# Minibinder mutations against a Roadblock/LAMTOR2 domain protein

The site on this Roadblock/LAMTOR2 domain-containing protein from Gammaproteobacteria posed a mixed chemical problem. A helical face of small and aliphatic residues lay beside charged loops and a partly hydrophobic N-terminal segment, so a binder had to cover nonpolar surface while accommodating charges and backbone polar groups.

Target sequence: MNNKLFQMESRVKPSDKFVTLSSEILHELVHTTSGVDGVLLASTDGFEVNSIFQKNYDGGKLSAVGSSILALVQALTAEAQLTGCRSVILDAENGKIMISSVPNEHQPMIVIVVTKQQVLLGQIMHGMNKAINALVELDKNCHV

Starting design, a three-helix minibinder of 63 residues: LSEEARQAIRRFRTLVENGLPETAIEFAKLFDAVFGLGDSPRSKEMTQVHKDIIADVKEIRAQ

Predicted structure:
């Protein structure tokens, strides 16, 4: 990266402790929530932090694109004078992608969940909210 | 720059680093259009930031 803007910005990466313990949180989400095919945790900068996916996903590209999708939707809702947009639900013929902010105090992140089509949306959102709350608490406990 | 602008720059850097420079340009055009709906100092800053991102990504792609 040789341009002026990209050289001016620094990147803060999560600690190894956070990455390790977040894996347990993502694993719990997958195992306790019916219909989840994969979970991806990324920074709001768009880089992958952790994931539980079946093979054939490019987690780096999904993290980069997913973070920009959420930011774009947040920008749109703000220009429409709506507040608190935290998530996007993409409903496809054969499944859903849900992207939600993880409002960590120190390292803001996003979570991306890929599900089957025949899922109970309320159940998925409950599982995601539980995981998000756990990640927020983990961020508080892993701050250096 | 505002923290929102700094975050945007970092996100676009990540898109380019993942081999998605064309995707980055198209996203930046969308952000330019969305922030262009507003006339606040924030909207103007973010509009200019995304125009600058487009120029920088095009320069990187040309290398």

All structures and changes in binding described here were computed, and none was measured. Each step applied one or more mutations to the incumbent, the best design up to that point. Mutations always refer to the binder.

## 1. N18S

Predicted engagement of the target by the N18S variant waned sharply. The binder's Asn18, in helix 1, had rested against target Gly60, and with serine no reliable pose emerged. Glycine offers no side chain to meet, so serine may have been too short to reach the surface. The mutation was dropped.

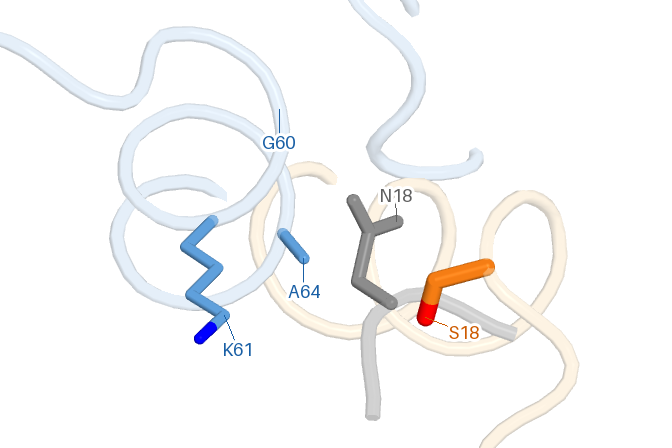
N18S laid onto the earlier design's pose near target Gly60, Lys61 and Ala64, with the old side chain gray, the new one orange and target residues blue. Only one of the repeated predictions is pictured each time, with dashes for its possible hydrogen bonds; the discussion ignores those that don't recur across predictions.

## 2. D56E

Against the incumbent, the D56E variant tied on predicted affinity. The binder's Asp56, in helix 3, had touched target Asn3 and Leu5. The longer glutamate lay against Lys4, Leu5 and Phe6 and hydrogen-bonded to the backbone of the last two. Binder Thr14 lost its hydrogen bond to target Arg11, perhaps offsetting that gain. The incumbent stayed.

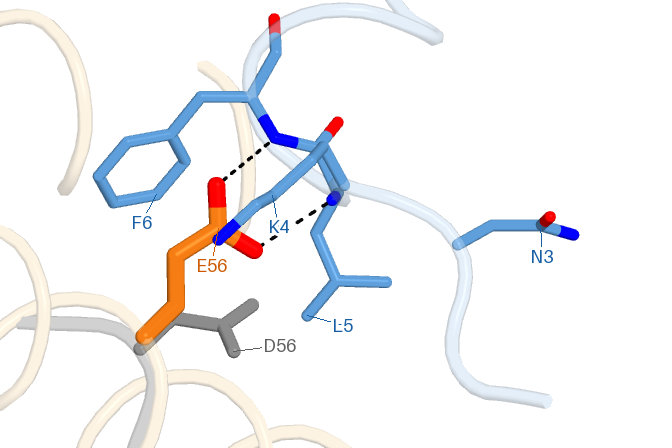
D56E beside target Asn3, Lys4, Leu5 and Phe6.

## 3. L20Y/F27G/D56N

L20Y/F27G/D56N left the design a far weaker predicted binder, with no dependable pose, and was discarded. The binder's loop residue Leu20 had contacted target Lys61, while Phe27 in helix 2 had covered target Val65, Ser68, Ile69 and Leu72. Replacing that ring with helix-destabilizing glycine was a plausible cause, but could not be separated from enlarging residue 20 or neutralizing residue 56.

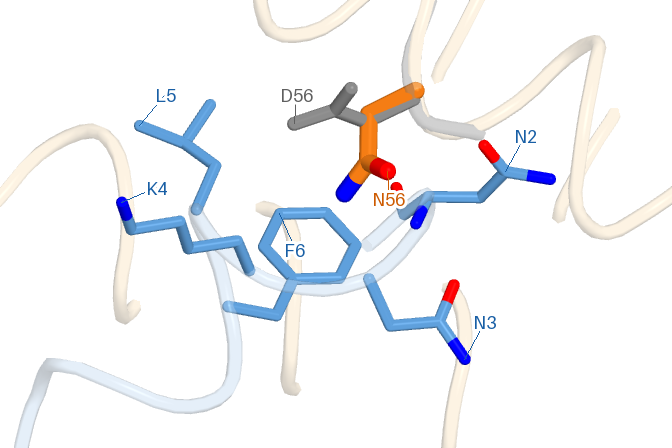
D56N with target residues Asn2 through Phe6.

## 4. F35Y

Computed binding strength for the F35Y variant seemed level with the incumbent's. Binder residue 35, in helix 2, sat against target Ala75 as either phenylalanine or tyrosine. The added hydroxyl found no partner on the target and apparently cost nothing. Phenylalanine was retained.

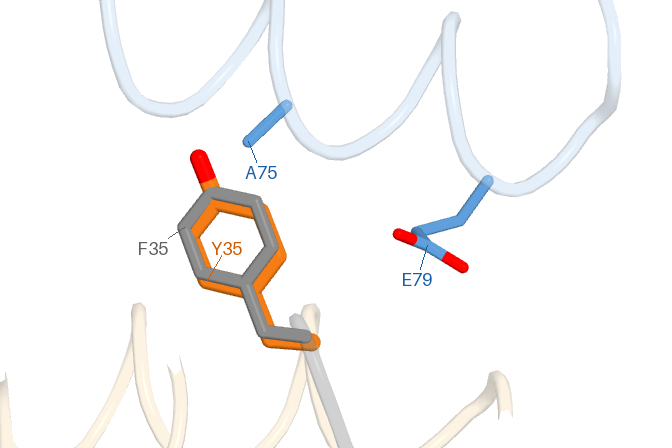
F35Y near target Ala75 and Glu79.

## 5. R13A

Under R13A, the predicted affinity moved steeply downward. The binder's Arg13, in helix 1, had leaned on target Phe6 and hydrogen-bonded to the backbone of Phe6 and Glu9, despite the like charge of target Arg11 nearby. The alanine variant could not be docked with confidence, suggesting that a methyl group left too much space unfilled. It was rejected.

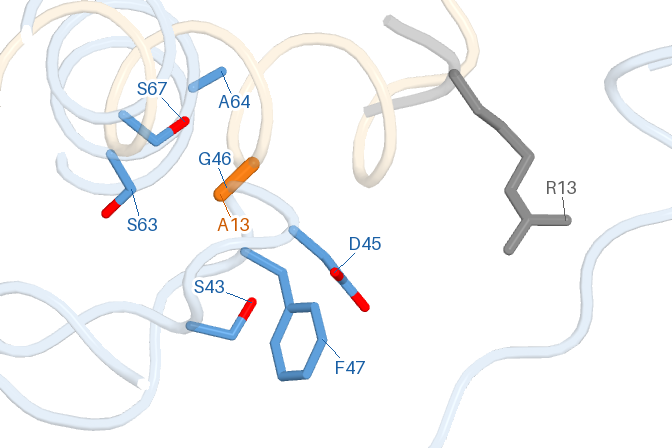
R13A laid onto the earlier design's pose, with target residues including Asp45, Gly46, Phe47 and Ala64.

## 6. N18E

Modelled engagement of the target by the N18E variant intensified. Like asparagine, the binder's new Glu18 rested on target Gly60, although it brought a negative charge close to target Asp58. The contacts did not explain the gain; greater reach, the neighboring target Lys61 or glutamate's preference for helices may have helped. This variant became the incumbent.

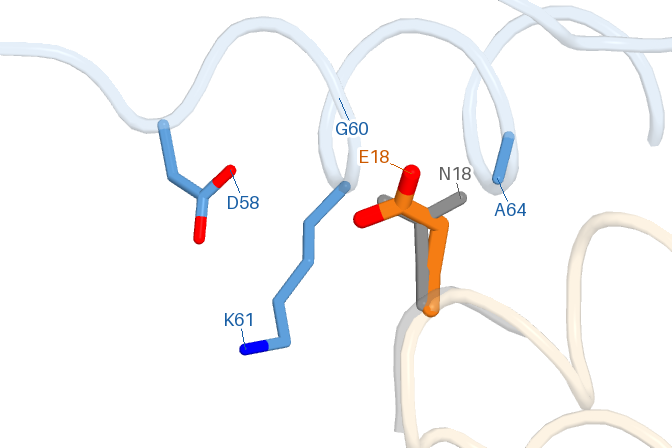
N18E among target Asp58, Gly60, Lys61 and Ala64.

## 7. D32I

Against the incumbent, the D32I variant won on predicted affinity. Binder residue 32, in helix 2, made no lasting target contact in either form, but binder Leu37 regained a contact with target Glu79. The effect was presumably indirect, perhaps because replacing aspartate, a poor helix former, steadied helix 2. The mutation was carried forward.

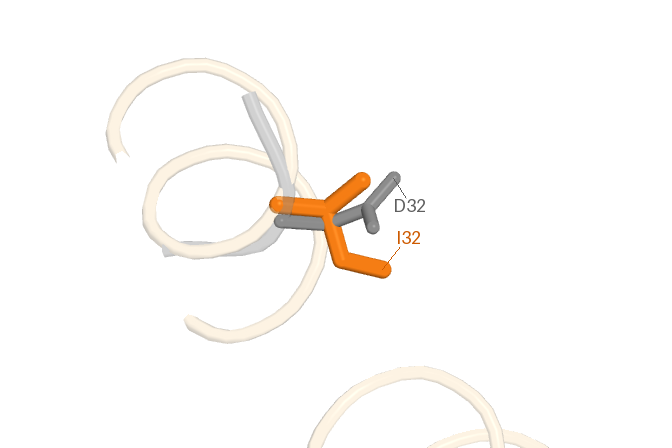
D32I, with no target residue close enough to be drawn.

## 8. L30N/T47I/D56E

L30N/T47I/D56E left the design a stronger predicted binder, and all three mutations were kept. Binder residue 30, in helix 2, stayed against target Leu72, while residue 47, in helix 3, still made no steady target contact. Binder Glu56 lay along target Asn3 through Phe6 and hydrogen-bonded to the backbone of Lys4, Leu5 and Phe6.

A carboxylate suits exposed backbone amides, but D56E alone had only tied in step 2, on an earlier incumbent. The gain therefore could not be assigned to one mutation.

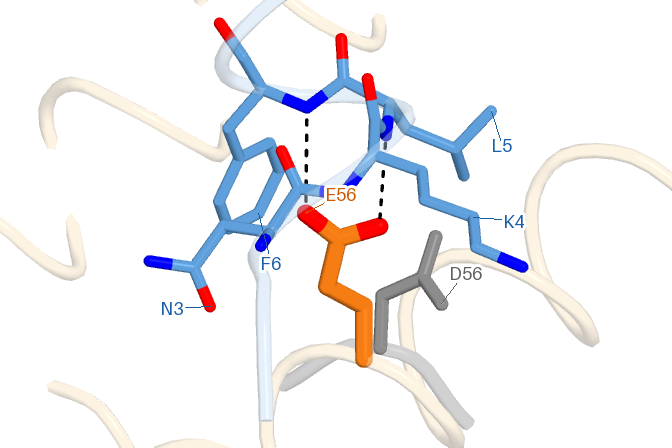
D56E alongside target Asn3, Lys4, Leu5 and Phe6.

## 9. E59L

Predicted binding strength for the E59L variant seemed on a par with the incumbent's. In helix 3, the binder's Glu59 had grazed target Asn2, and leucine merely brushed Met1. Binder Arg13 lost a hydrogen bond it had acquired to the target Ser10 backbone. Position 59 was probably too peripheral to reward a hydrophobic side chain, and glutamate stayed.

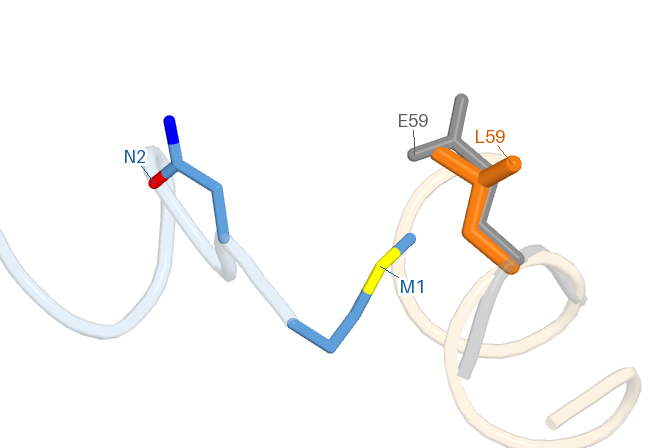
E59L near target Met1 and Asn2.

## 10. L20N

Under L20N, the computed affinity fell a long way. The binder's Leu20 had packed against target Lys61, which asparagine hardly reached. Binder Glu18 picked up target Ala64, but Arg13 lost its bond to target Ser10 and Glu56 its packing on target Lys4. Lysine's hydrocarbon stem likely suited a nonpolar partner better than a short amide. Leucine was kept.

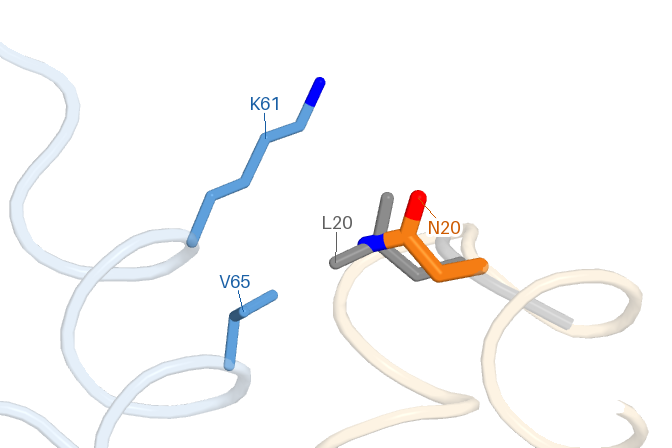
L20N beside target Lys61 and Val65.

## 11. R13M

Predicted engagement of the target by the R13M variant persisted essentially unchanged. The binder's Met13 gave up arginine's backbone hydrogen bonds but packed against target Phe6, Glu9 and Arg11, with no charge repulsion. Target Arg11 also gained a contact with binder Arg10 and a hydrogen bond from binder Thr14. Taken with step 5, this suggested that length mattered more than charge here. The incumbent kept arginine.

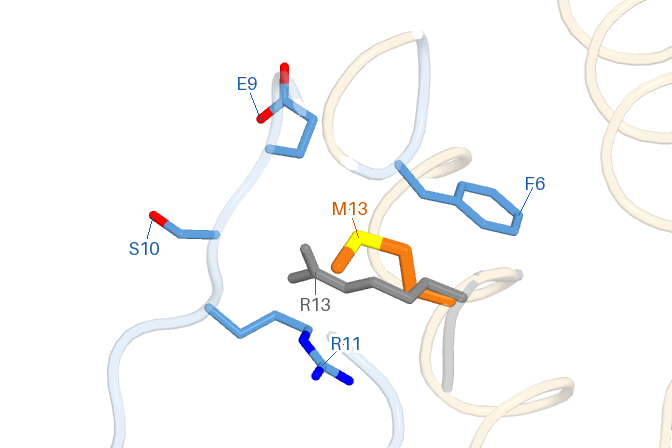
R13M with target Phe6, Glu9, Ser10 and Arg11.

## 12. Q7T/E18M/K58E

Against the incumbent, the Q7T/E18M/K58E variant lost on predicted affinity and was set aside. In helix 1, binder Thr7 still touched target Thr44 but lacked glutamine's hydrogen bond to its backbone. Binder Met18 kept target Gly60 and escaped the repulsion from Asp58, but lost the contact Glu18 had by then made with Lys61. Binder residue 58, in helix 3, made no steady target contact either way. Any of the three could have contributed.

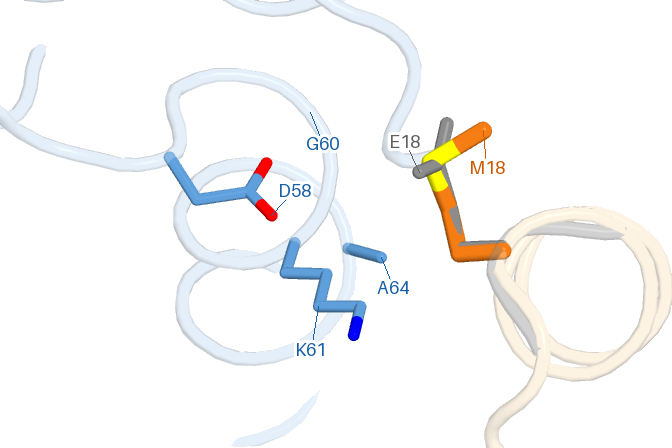
E18M near target Asp58, Gly60, Lys61 and Ala64.

## 13. F31L

F31L left the design a weaker predicted binder. The binder's Phe31, in helix 2, had spanned target Ala71 and Leu72, whereas leucine reached only Leu72. That target leucine also gained binder Phe27 as a neighbor and lost Val34. A broad ring probably filled the space above the small alanine better, and it was retained.

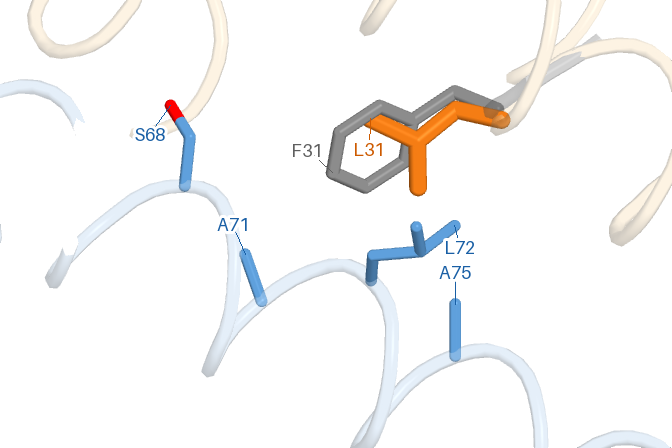
F31L facing target Ser68, Ala71, Leu72 and Ala75.

## 14. F12Y/E17W/F27T

Computed binding strength for the F12Y/E17W/F27T variant seemed far lower than the incumbent's. In helix 1, binder Tyr12 preserved the contact with target Phe6, but Trp17 gave up glutamate's salt bridge to target Arg11 and found no replacement. Binder Thr27 only skimmed target Ser68, where phenylalanine had covered Val65, Ser68 and Ile69. Losing both an ion pair and a hydrophobic cover could account for the fall, in unknown shares. None was kept.

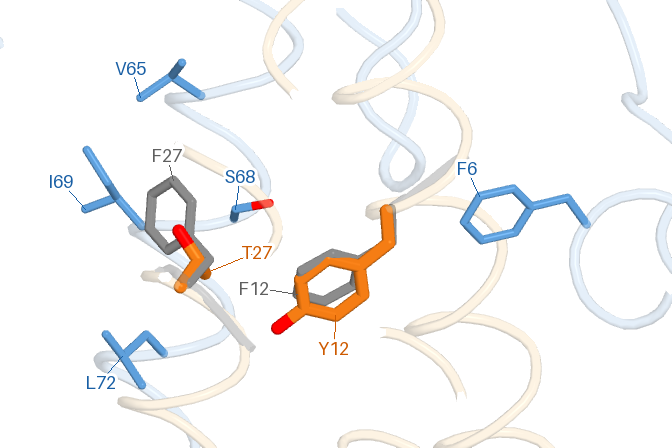
F27T and F12Y with target Phe6, Val65, Ser68, Ile69 and Leu72.

## 15. R10Q/R13A/V57I

Under R10Q/R13A/V57I, the modelled affinity dropped markedly, and the variant was abandoned. The binder's Arg10, in helix 1, had formed salt bridges with target Glu9 and Asp45. Glutamine made neither, though it touched Asp45 and its backbone hydrogen-bonded to target Arg11. Binder Ala13 retained only target Phe6, which Ile57 in helix 3 contacted as valine had. Because R13A alone had been very costly in step 5, the price of R10Q remained uncertain.

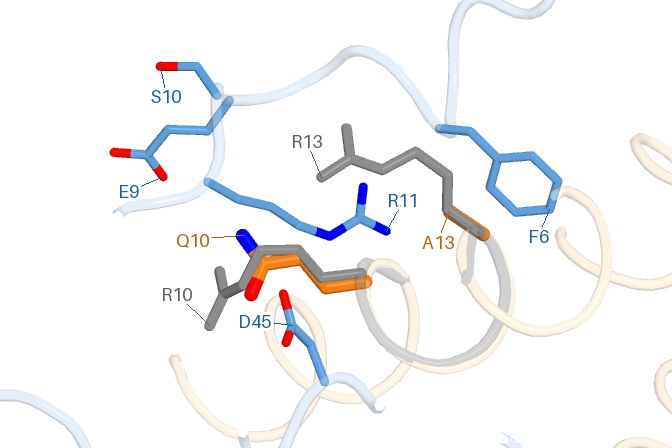
R10Q and R13A with target Phe6, Glu9, Ser10, Arg11 and Asp45.

## 16. R10Y/F27L/Q63R

Predicted engagement of the target by the R10Y/F27L/Q63R variant waned greatly. Binder Tyr10 lay against target Met8 and Asp45 without the salt bridges, and binder Arg6 and Ile9 shifted their packing from target Glu9 to Met8. Binder Leu27 scarcely met target Ser68, while the C-terminal Arg63 settled against target Met1. The lost charge pairing and reduced cover at position 27 were both likely contributors. The incumbent stood.

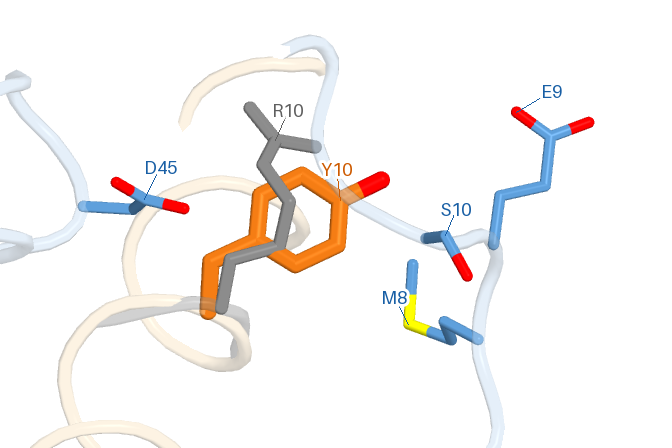
R10Y beside target Met8, Glu9, Ser10 and Asp45.

## 17. F27L/N30T/E56D

Against the incumbent, the F27L/N30T/E56D variant lost on computed affinity. Binder Leu27 again only grazed target Ser68, and Thr30 kept the contact with target Leu72. Binder Asp56 touched target Asn3 and Leu5 but made none of glutamate's backbone hydrogen bonds. Reduced reach at position 27, 56 or both may have been responsible, and the mutations were dropped.

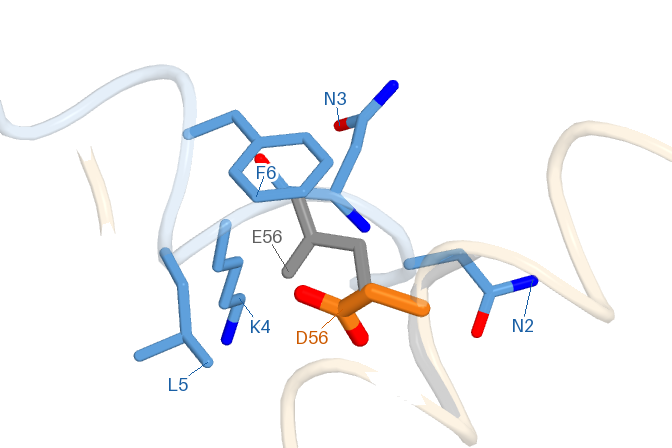
E56D with target residues Asn2 through Phe6.

## 18. I53F

I53F left the design a weaker binder in the prediction. The binder's Ile53, in helix 3, had lightly touched target Leu5 and Phe6. Phenylalanine pressed on Leu5, but binder Ile9 lost target Phe6, and binder Arg11 lost its packing and hydrogen bond with target Ser68. The bulkier ring may have nudged helix 1 out of place. Isoleucine stayed.

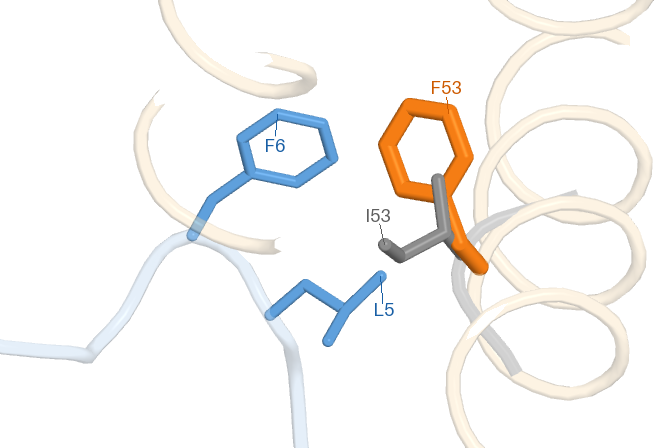
I53F next to target Leu5 and Phe6.

## 19. N30R/F35A/I60T

Predicted binding strength for the N30R/F35A/I60T variant seemed lower than the incumbent's. Binder Arg30 still met target Leu72, but Ala35 lost target Ala75 and only brushed Glu79. In helix 3, binder Thr60 gave up isoleucine's contacts with target Asn3 and Phe6. Shrinking two hydrophobic side chains probably uncovered both ends of the site, though neither change was tested alone. The variant was not adopted.

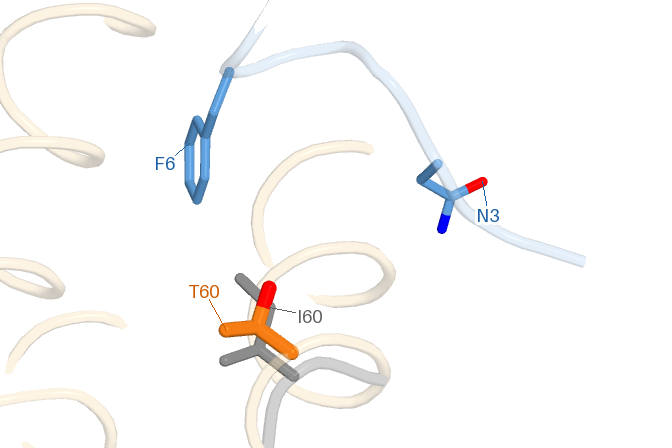
I60T near target Asn3 and Phe6.

## The resulting design

The best design was the incumbent from step 8, carrying N18E/L30N/D32I/T47I/D56E. It had a confidently modelled interface and was predicted to bind far better than the start.

Final sequence: LSEEARQAIRRFRTLVEEGLPETAIEFAKNFIAVFGLGDSPRSKEMIQVHKDIIAEVKEIRAQ

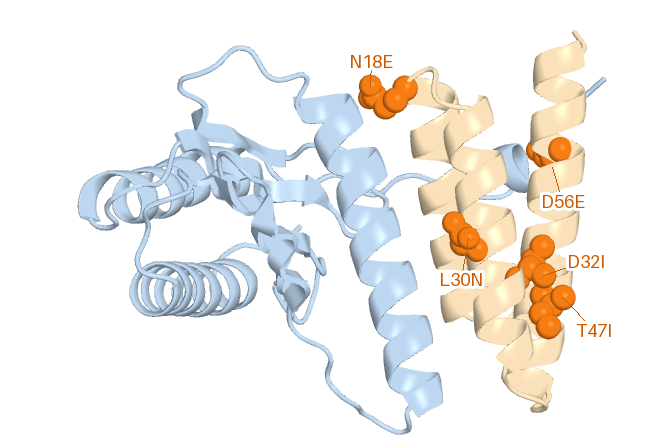
The final complex, with the target pale blue, the binder pale orange and side chains that differ from the start as orange spheres.

## What the predictions favored

On the target's helical face, the predictions favored broad nonpolar side chains: binder Phe31 over target Ala71 and Leu72, Leu20 against Lys61, and phenylalanine or tyrosine at position 35 over Ala75. Binder Phe27 over target Val65 to Ile69 also appeared important, although it was only replaced in combinations. Binder Leu15 and Val34 completed this cover, and position 30 kept its contact with varied side chains.

At the target's N-terminal segment and loops, they favored a long residue, arginine or methionine, at binder position 13. Binder Ile9, Phe12, Val16, Val57 and Ile60 surrounded target Phe6. Binder Arg10 paired with target Glu9 and Asp45, Glu17 with target Arg11, and Glu56 with the N-terminal backbone, though none of these three was shown to improve predicted binding by itself. Single mutations supported glutamate at binder position 18 and, away from the interface, isoleucine at 32.

The predictions argued against short side chains at binder positions 13 and 18, a small polar residue at 20, a smaller one at 31 and an aromatic ring at 53. Combinations that removed Phe27 or the helix 1 salt bridges also fared poorly.